Side-chain variants of an antibody Fv against PqqD

The site considered here on bacterial coenzyme PQQ synthesis protein D (PqqD) poses a problem of mixed chemistry. Its helices and loops place acidic, basic, amide and nonpolar side chains close together, and a binder must compensate for the water it displaces from the polar groups while fitting against the nonpolar ones.

Target sequence: MQTERLKTLAISDSGFIFDPSSGDTFNTNDIGIQIINLLKQGKDFNDIMDQLIEDYEVTENELEADLRDYIQTLKNYHMV

Starting Fv: VH: QVQLQESGPGLVKPSETLSLTCTVSGFPVGRVDWHWVRQAPGKGLEWLGVIGVLEETEYNTPFTSRLTISVDTSKNQFSLKLSSVTAADTAVYYCARESSDAFDHWGQGTLVTVSS VL: EIVLTQSPDFQSVTPKEKVTITCRASQSVDDDLHWYQQKPDQSPKLLIKHASTLQSGIPSRFSGSGSGTDFTLTINSLEAEDAATYYCQQSLSYPLTFGQGTKLEIK

Structure prediction before any mutation:
């Protein structure tokens, strides 16, 4: 359902994203692509946090805020 | 480890607002979905609503006009407000944590009585 | 709204016997069906998630089975401490709903 929208996105290796249903474009980085891929796998916020905290040199609080902001951005584009 | 505790007044007058707080310890409140569930004396469990990680809410149909669930990440708490209460709202109120779609941690429950 | 109907409403059981409790959904809930135990004056405790996955710390005499609309909770050798009310709950769609409960008593 919400992840079904993510499966329709055209995502380049450079982080360019195109939503064919709305015509919207969106740019993201490597961590953003990783987040989208985890969401496509059915991972929830807590699962994504557990995975990302291993990979990045930020505090848990900073990562949580960044992840929340990113998911809110996806929601604003109606991708989730 | 993870503990949930409901707090708030145990007695509420009819037509007033029932207000409860769930204090979460051992786990960050912003990481999962949190639920309120109630149980009238001698009755079964009734799901009231949920607040998610983006603070989005869903409420059970009978409560959509009276129920507000909110979260305060600075205090690691989430709360319930139920307006315009009647005797039918007398129940034990539980907060619960969602993990893997199920409620794996529950508060101890707090009895709220609606009486004149 | 998905209605969950448990059977039986009450059961009185001899210790060490096998107990079976059923939950029937008004429409398919896939495997999004969970079981809880509630003892008098206590909060519910999760026993089984996703129809058949035993929650950590729950004795192995508890098991669950089923998918779709028909689900079963089994206690293979009833202990005195298992006297409680048992609830099924679906998480497929909002509003989330519980079965009416099954009360187990010890003979």
């Amino acid at each position: 359902m919400q992840t079904e929208r993510l499966k329709t996105l055209a995502i380049s290796d450079s982080g360019f994203i195109f939503d064919p249903s709305s015509g919207d474009t969106f740019n993201t980085n490597d961590i953003g692509i990783q987040i989208i891929n985890l969401l496509k796998q059915g991972k929830d916020f807590n699962d994504i946090m557990d995975q990302l905290i291993e990979d990045y040199e930020v505090t848990e609080n900073e990562l949580e805020a960044d992840l929340r902001d990113y998911i809110q951005t996806l929601k604003n584009y109606h991708m989730v | 480890q993870v503990q949930l505790q409901e707090s708030g007044p145990g007695l509420v007058k009819p037509s007033e607002t029932l207000s409860l707080t769930c204090t979460v310890s051992g786990f960050p409140v912003g990481r999962v979905d949190w639920h309120w569930v109630r149980q009238a004396p001698g009755k079964g469990l009734e799901w009231l609503g949920v607040i998610g990680v983006l603070e989005e809410t869903e409420y059970n149909t009978p409560f959509t006009s009276r129920l507000t669930i909110s979260v305060d990440t600075s205090k690691n708490q989430f709360s319930l407000k139920l307006s315009s209460v009647t005797a039918a709202d007398t129940a034990v109120y539980y907060c619960a944590r969602e993990s893997s779609d199920a409620f794996d941690h529950w508060g101890q429950g707090t009895l709220v009585t609606v009486s004149s | 709204e998905i209605v969950l109907t448990q059977s039986p409403d009450f059961q009185s059981v001899t210790p060490k016997e096998k107990v079976t409790i059923t939950c029937r959904a008004s429409q398919s809930v896939d495997d999004d069906l969970h079981w809880y135990q509630q003892k008098p004056d206590q909060s519910p405790k999760l026993l089984i998630k996703h129809a058949s996955t035993l929650q950590s710390g729950i004795p192995s005499r508890f098991s669950g089975s089923g998918s779709g609309t028909d689900f079963t909770l089994t206690i293979n050798s009833l202990e005195a401490e298992d006297a409680a009310t048992y609830y099924c709950q679906q998480s497929l769609s909002y509003p989330l709903t519980f079965g009416q409960g099954t009360k187990l008593e010890i003979k």

All structures and outcomes are computed, with candidates ranked on their predicted interfaces and none tested in an assay. Binder residues are marked VH or VL and numbered sequentially along each chain, not by an antibody scheme. Each candidate is made from the template, the best design so far, and replaces it only by ranking higher.

The first candidate is VH P28T+G30P, in CDR-H1. VH P28 has no stable target contact, while the VH G30 backbone hydrogen-bonds to target R68. The binder bearing both mutations is predicted to engage the target about as tightly as the template, and neither is kept. VH T28 stays free and VH P30 retains the backbone bond. VH L54 gains packing against target R68, and VH E56 against target K75, without evident net benefit.

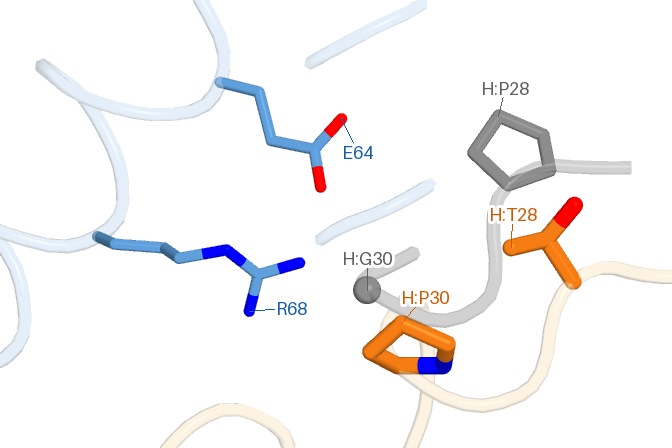
VH P28T+G30P with target E64 and R68, showing old side chains in gray, new ones in orange and target residues in blue. The close-ups each come from a single predicted structure, whose polar contacts are dashed; some don't hold up in repeat predictions, and the text doesn't count them.

VH E56H replaces a CDR-H2 glutamate that only grazes target K75. With histidine swapped in, the Fv ends up a weaker binder in the prediction. No reliable bound arrangement emerges, but losing a negative charge near the lysine is a plausible cause.

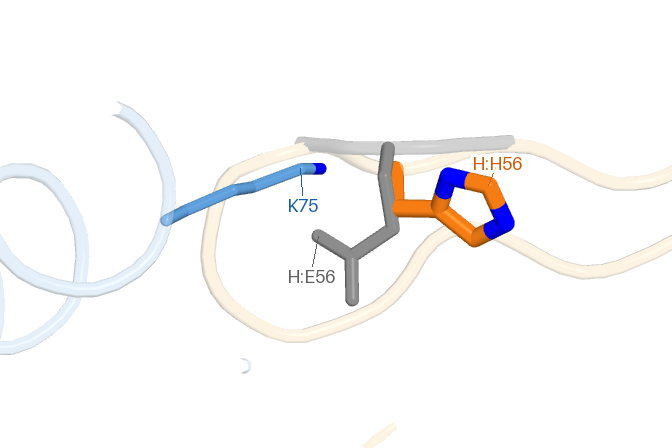
VH E56H laid onto the template's pose, with target K75.

VH R31E reverses the charge of a CDR-H1 arginine that lies against target F45, N46 and M49, hydrogen-bonds to N46 and forms a salt bridge with E60. With this mutation, the modelled hold on the target loosens. The complex is too uncertain to assign contacts, though glutamate would presumably repel target E60 and cover less surface.

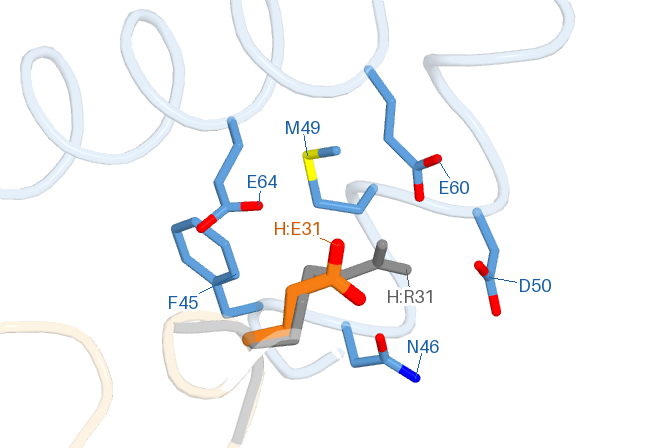
VH R31E laid onto the template's pose, with target F45, N46, M49, D50, E60 and E64.

VH L54Q puts an amide in CDR-H2 where leucine rests on target I71. The mutation compromises predicted affinity. The glutamine cannot be placed with confidence, but its polar tip is probably a poor partner for the isoleucine's hydrocarbon.

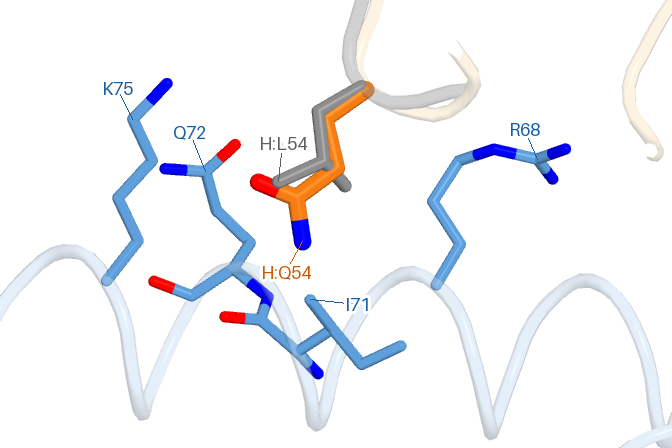
VH L54Q laid onto the template's pose, with target R68, I71, Q72 and K75.

VH F27S removes a CDR-H1 ring that sits against target N46. This candidate is computed to bind more weakly than the template. Its docking is uncertain, and the likely loss is the broad face that phenylalanine offers the asparagine.

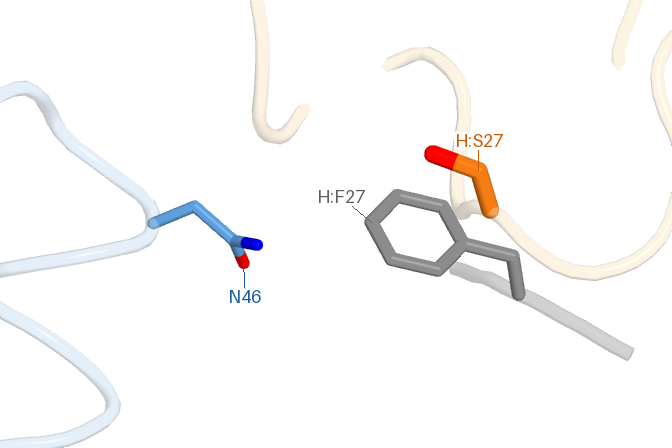
VH F27S with target N46.

VH G30R adds a long, basic side chain where glycine offers only a backbone hydrogen bond to target R68. Set against the template, the variant shows superior predicted binding and becomes the new template. VH R30 lies along target E64 and forms a salt bridge with it. That pairing apparently outweighs any repulsion from the nearby target R68.

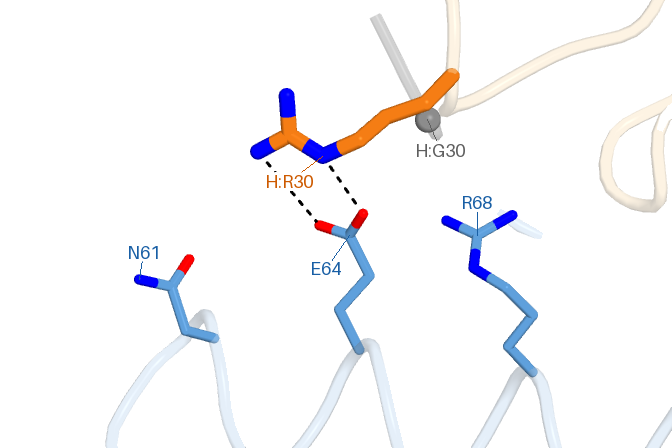
VH G30R with target N61, E64 and R68.

VH F27T+E56Q changes both the ring against target N46 and the acid at the edge of target K75. The binder bearing this pair is expected to engage the target far less tightly than the template. It has no dependable bound model. Lost packing and lost attraction may both contribute, but their shares cannot be separated.

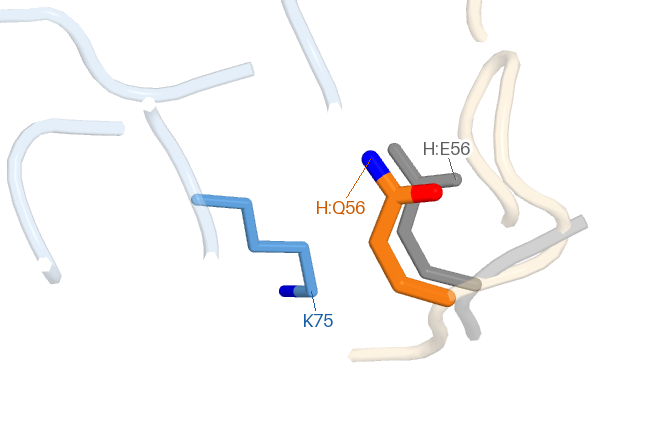
VH E56Q with target K75.

VH F27Y adds only a hydroxyl to the ring that contacts target N46. The swap leaves a weaker predicted binder. VH Y27 still meets target N46 and now hydrogen-bonds to it, but VH R31 and V32 lose their packing on that residue, and VH R31 also loses its backbone-to-backbone bond there. Accommodating the hydroxyl seems to cost the neighbouring residues more than the new bond returns.

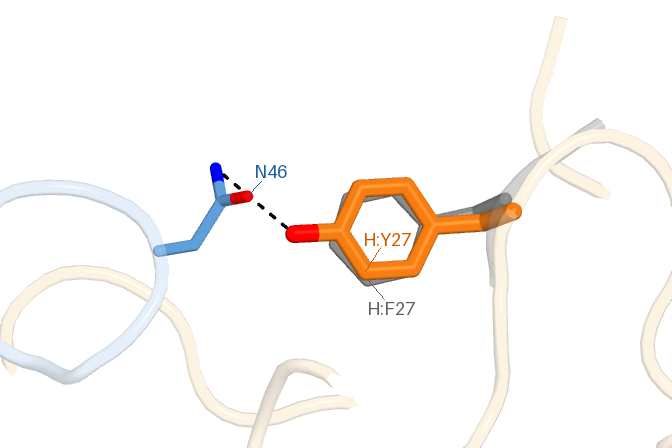
VH F27Y with target N46.

VH L54N replaces a leucine that, in the current template, spans target R68, I71 and Q72. With asparagine, the computed hold on the target loosens greatly. The binding geometry is unresolved, but a short polar group probably cannot reproduce leucine's nonpolar packing along this helix.

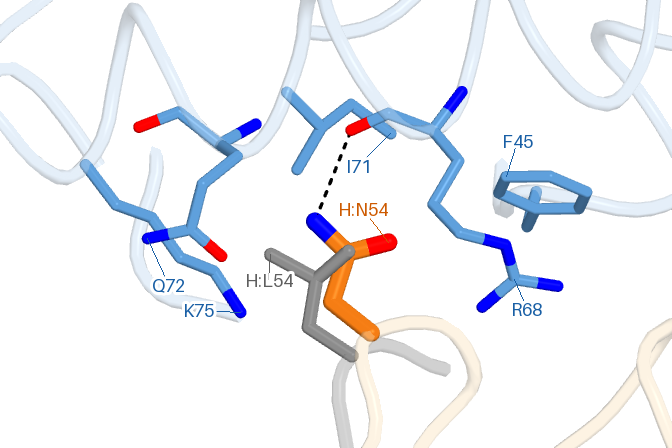
VH L54N with target F45, R68, I71, Q72 and K75.

VH R30S shortens the side chain that pairs with target E64 and lies near target R68. The mutation lowers predicted affinity. VH S30 hydrogen-bonds to target E64, but the salt bridge and packing are gone. Since glycine also ranks below arginine, reach and positive charge appear to be what this position rewards.

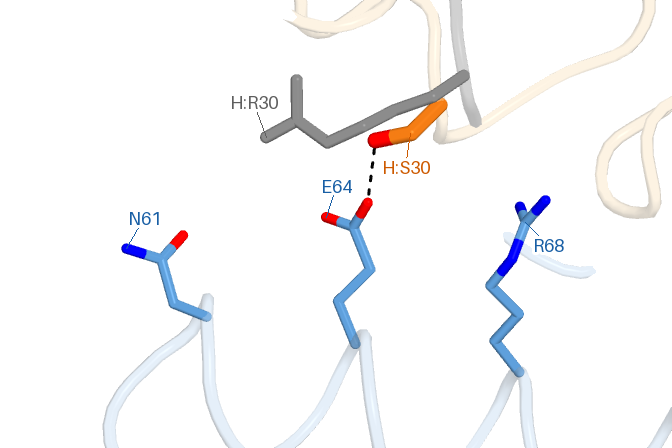
VH R30S with target N61, E64 and R68.

VH S99F introduces a ring in CDR-H3, where serine just brushes target D44. This candidate is predicted to bind more weakly than the template. VH F99 makes only marginal contact with target N46, and VH R31 loses a salt bridge to target E64 that it holds in the template. The added bulk may disturb CDR-H1 without finding a surface of its own.

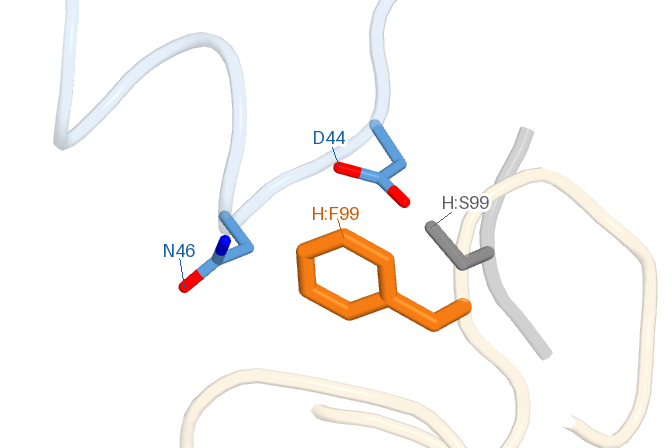
VH S99F with target D44 and N46.

VH F27Y+R31L alters the ring against target N46 along with the arginine that contacts target F45, N46 and M49 and bridges to E60 and E64. Compared with the template, the variant's modelled binding is far inferior. No trustworthy complex is obtained. Tyrosine alone is already unfavorable, and leucine's inability to form salt bridges probably deepens the loss.

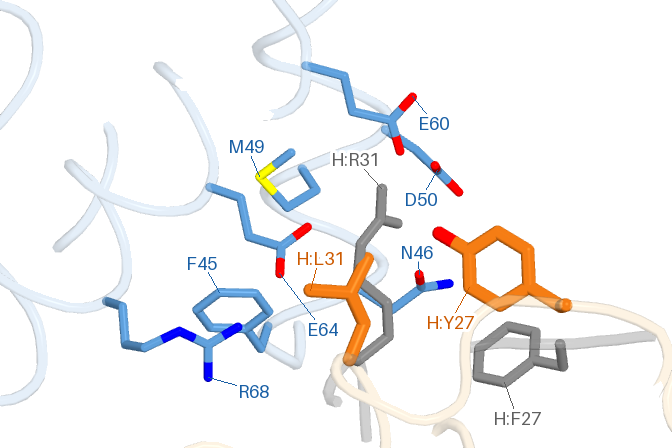
VH F27Y+R31L laid onto the template's pose, with target F45, N46, M49, D50, E60, E64 and R68.

VH L54D places a carboxylate where leucine covers target R68, I71 and Q72. The binder bearing it is predicted to engage the target far less tightly than the template. Its contacts cannot be read reliably. As with glutamine and asparagine, the result suggests a need for nonpolar surface here, despite the basic target residues nearby.

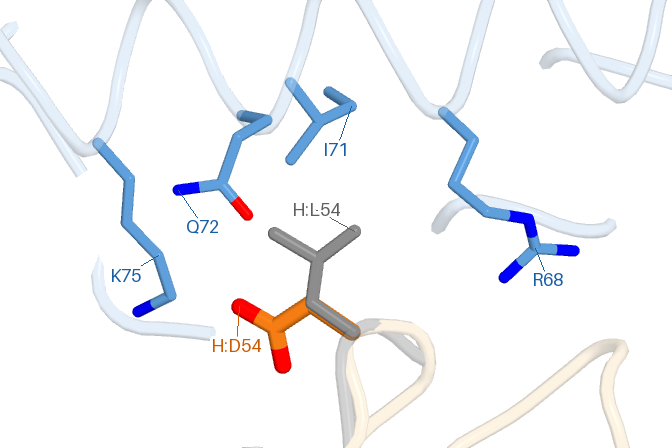
VH L54D laid onto the template's pose, with target R68, I71, Q72 and K75.

VH E56D+S100E changes two peripheral residues: VH E56 skims target K75, and VH S100, in CDR-H3, skims target D44 and D47. With both swapped in, the Fv ends up a stronger predicted binder and becomes the template. VH D56 packs against target K75 and forms a salt bridge with it. VH E100 pairs with target K43, makes a backbone hydrogen bond to target D44 and rests against the like-charged target D47.

Elsewhere, VL S91 gains a backbone hydrogen bond to target Q2, VL L92 meets target E4 and VL D32 comes near that same acid, while VH V32 leaves target N46. The new lysine pairings plausibly drive the gain, but neither mutation can be credited alone.

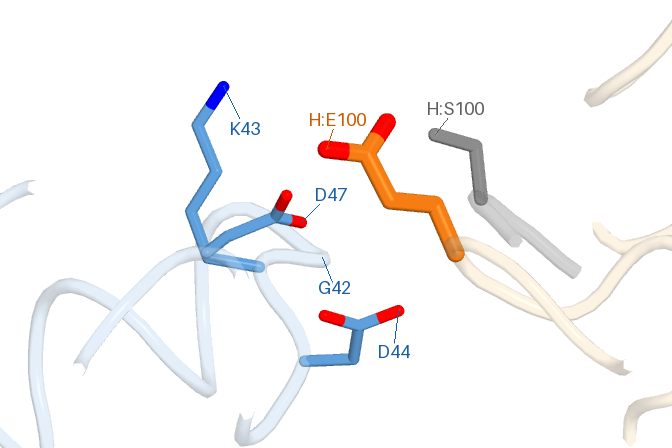
VH S100E with target G42, K43, D44 and D47.

VH G52D adds an acid at a CDR-H2 glycine that has no consistent target contact. With this mutation, the modelled hold on the target tightens, and the candidate becomes the template. VH D52 forms a salt bridge with target K75. VH R30 gains packing on target R68 and VL Y94 hydrogen-bonds to the backbone of target M1, while VL S91 loses its bond to target Q2. The likely benefit is that the lysine can engage another carboxylate alongside VH D56.

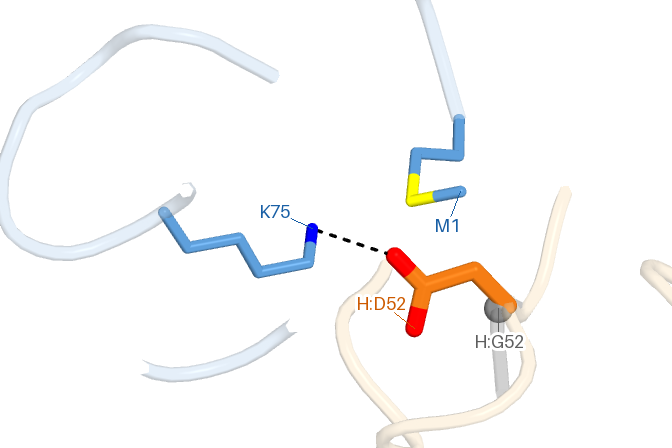
VH G52D with target M1 and K75.

VL D30S removes a CDR-L1 charge that makes no lasting contact with the target. The mutation leaves predicted affinity about the same and is not kept. VL S30 likewise finds no partner, consistent with a position outside the interface.

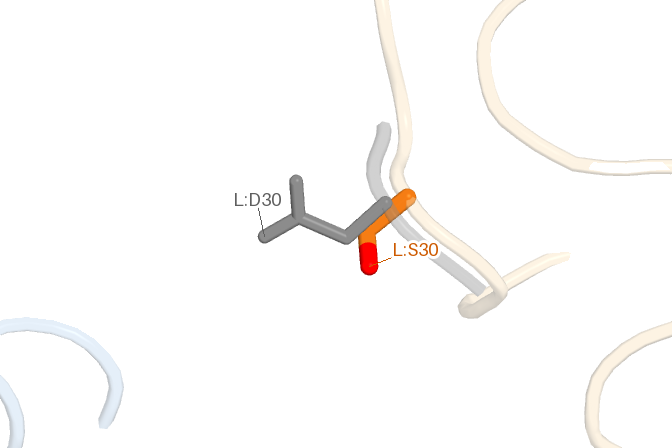
VL D30S, with no target residue close enough to be drawn.

VH R31K+E100Q shortens the base that contacts target F45, N46, M49, E60 and E64, and neutralizes the acid paired with target K43. This candidate is computed to bind more weakly than the template. VH K31 keeps the packing on target F45 and N46, the backbone bond to N46 and the bridge to E60. It loses target M49, E64 and the other hydrogen bond to N46. VH Q100 only brushes target G42, K43, D44 and D47. Either set of losses could explain the decline.

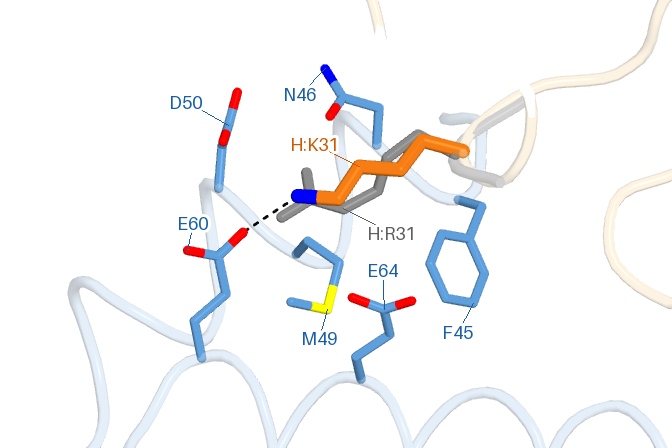
VH R31K with target F45, N46, M49, D50, E60 and E64.

The best design overall carries VH G30R+G52D+E56D+S100E, with VL unchanged. Its predicted binding is far better than that of the starting Fv, and its interface is modelled with confidence.

Final Fv: VH: QVQLQESGPGLVKPSETLSLTCTVSGFPVRRVDWHWVRQAPGKGLEWLGVIDVLEDTEYNTPFTSRLTISVDTSKNQFSLKLSSVTAADTAVYYCARESEDAFDHWGQGTLVTVSS VL: EIVLTQSPDFQSVTPKEKVTITCRASQSVDDDLHWYQQKPDQSPKLLIKHASTLQSGIPSRFSGSGSGTDFTLTINSLEAEDAATYYCQQSLSYPLTFGQGTKLEIK

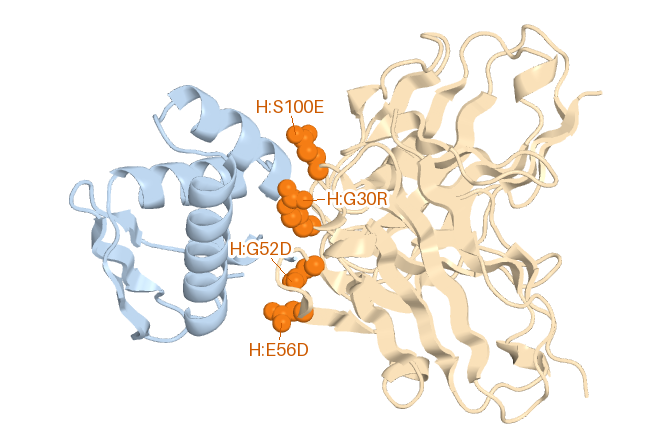
The whole final complex, with the target in pale blue, the binder in pale orange and side chains that differ from the start as orange spheres.

For this target, the predictions favor an interface carried mainly by VH, with close packing flanked by matched charges. In CDR-H1, they favor phenylalanine at VH 27 against target N46, arginine at VH 30 for target E64, and arginine at VH 31, which lies across target F45, N46 and M49 and reaches E60 and E64. In CDR-H2, they favor leucine at VH 54 on the helix around target I71, with aspartates at VH 52 and 56 facing target K75. Glutamate at VH 100 suits target K43, although its benefit is seen only together with VH D56. VH V53 adds packing on target F45, and VH D33, VL S93 and VL Y94 hydrogen-bond to the target's N-terminal residues, but these positions are not varied.

The predictions disfavor polar or acidic residues at VH 54, charge reversal at VH 31, small residues at VH 30, loss of the acid at VH 56 and a bulky ring at VH 99. At VH 27, they argue against small polar side chains and even tyrosine, whose added hydrogen bond comes with the loss of neighbouring contacts to target N46.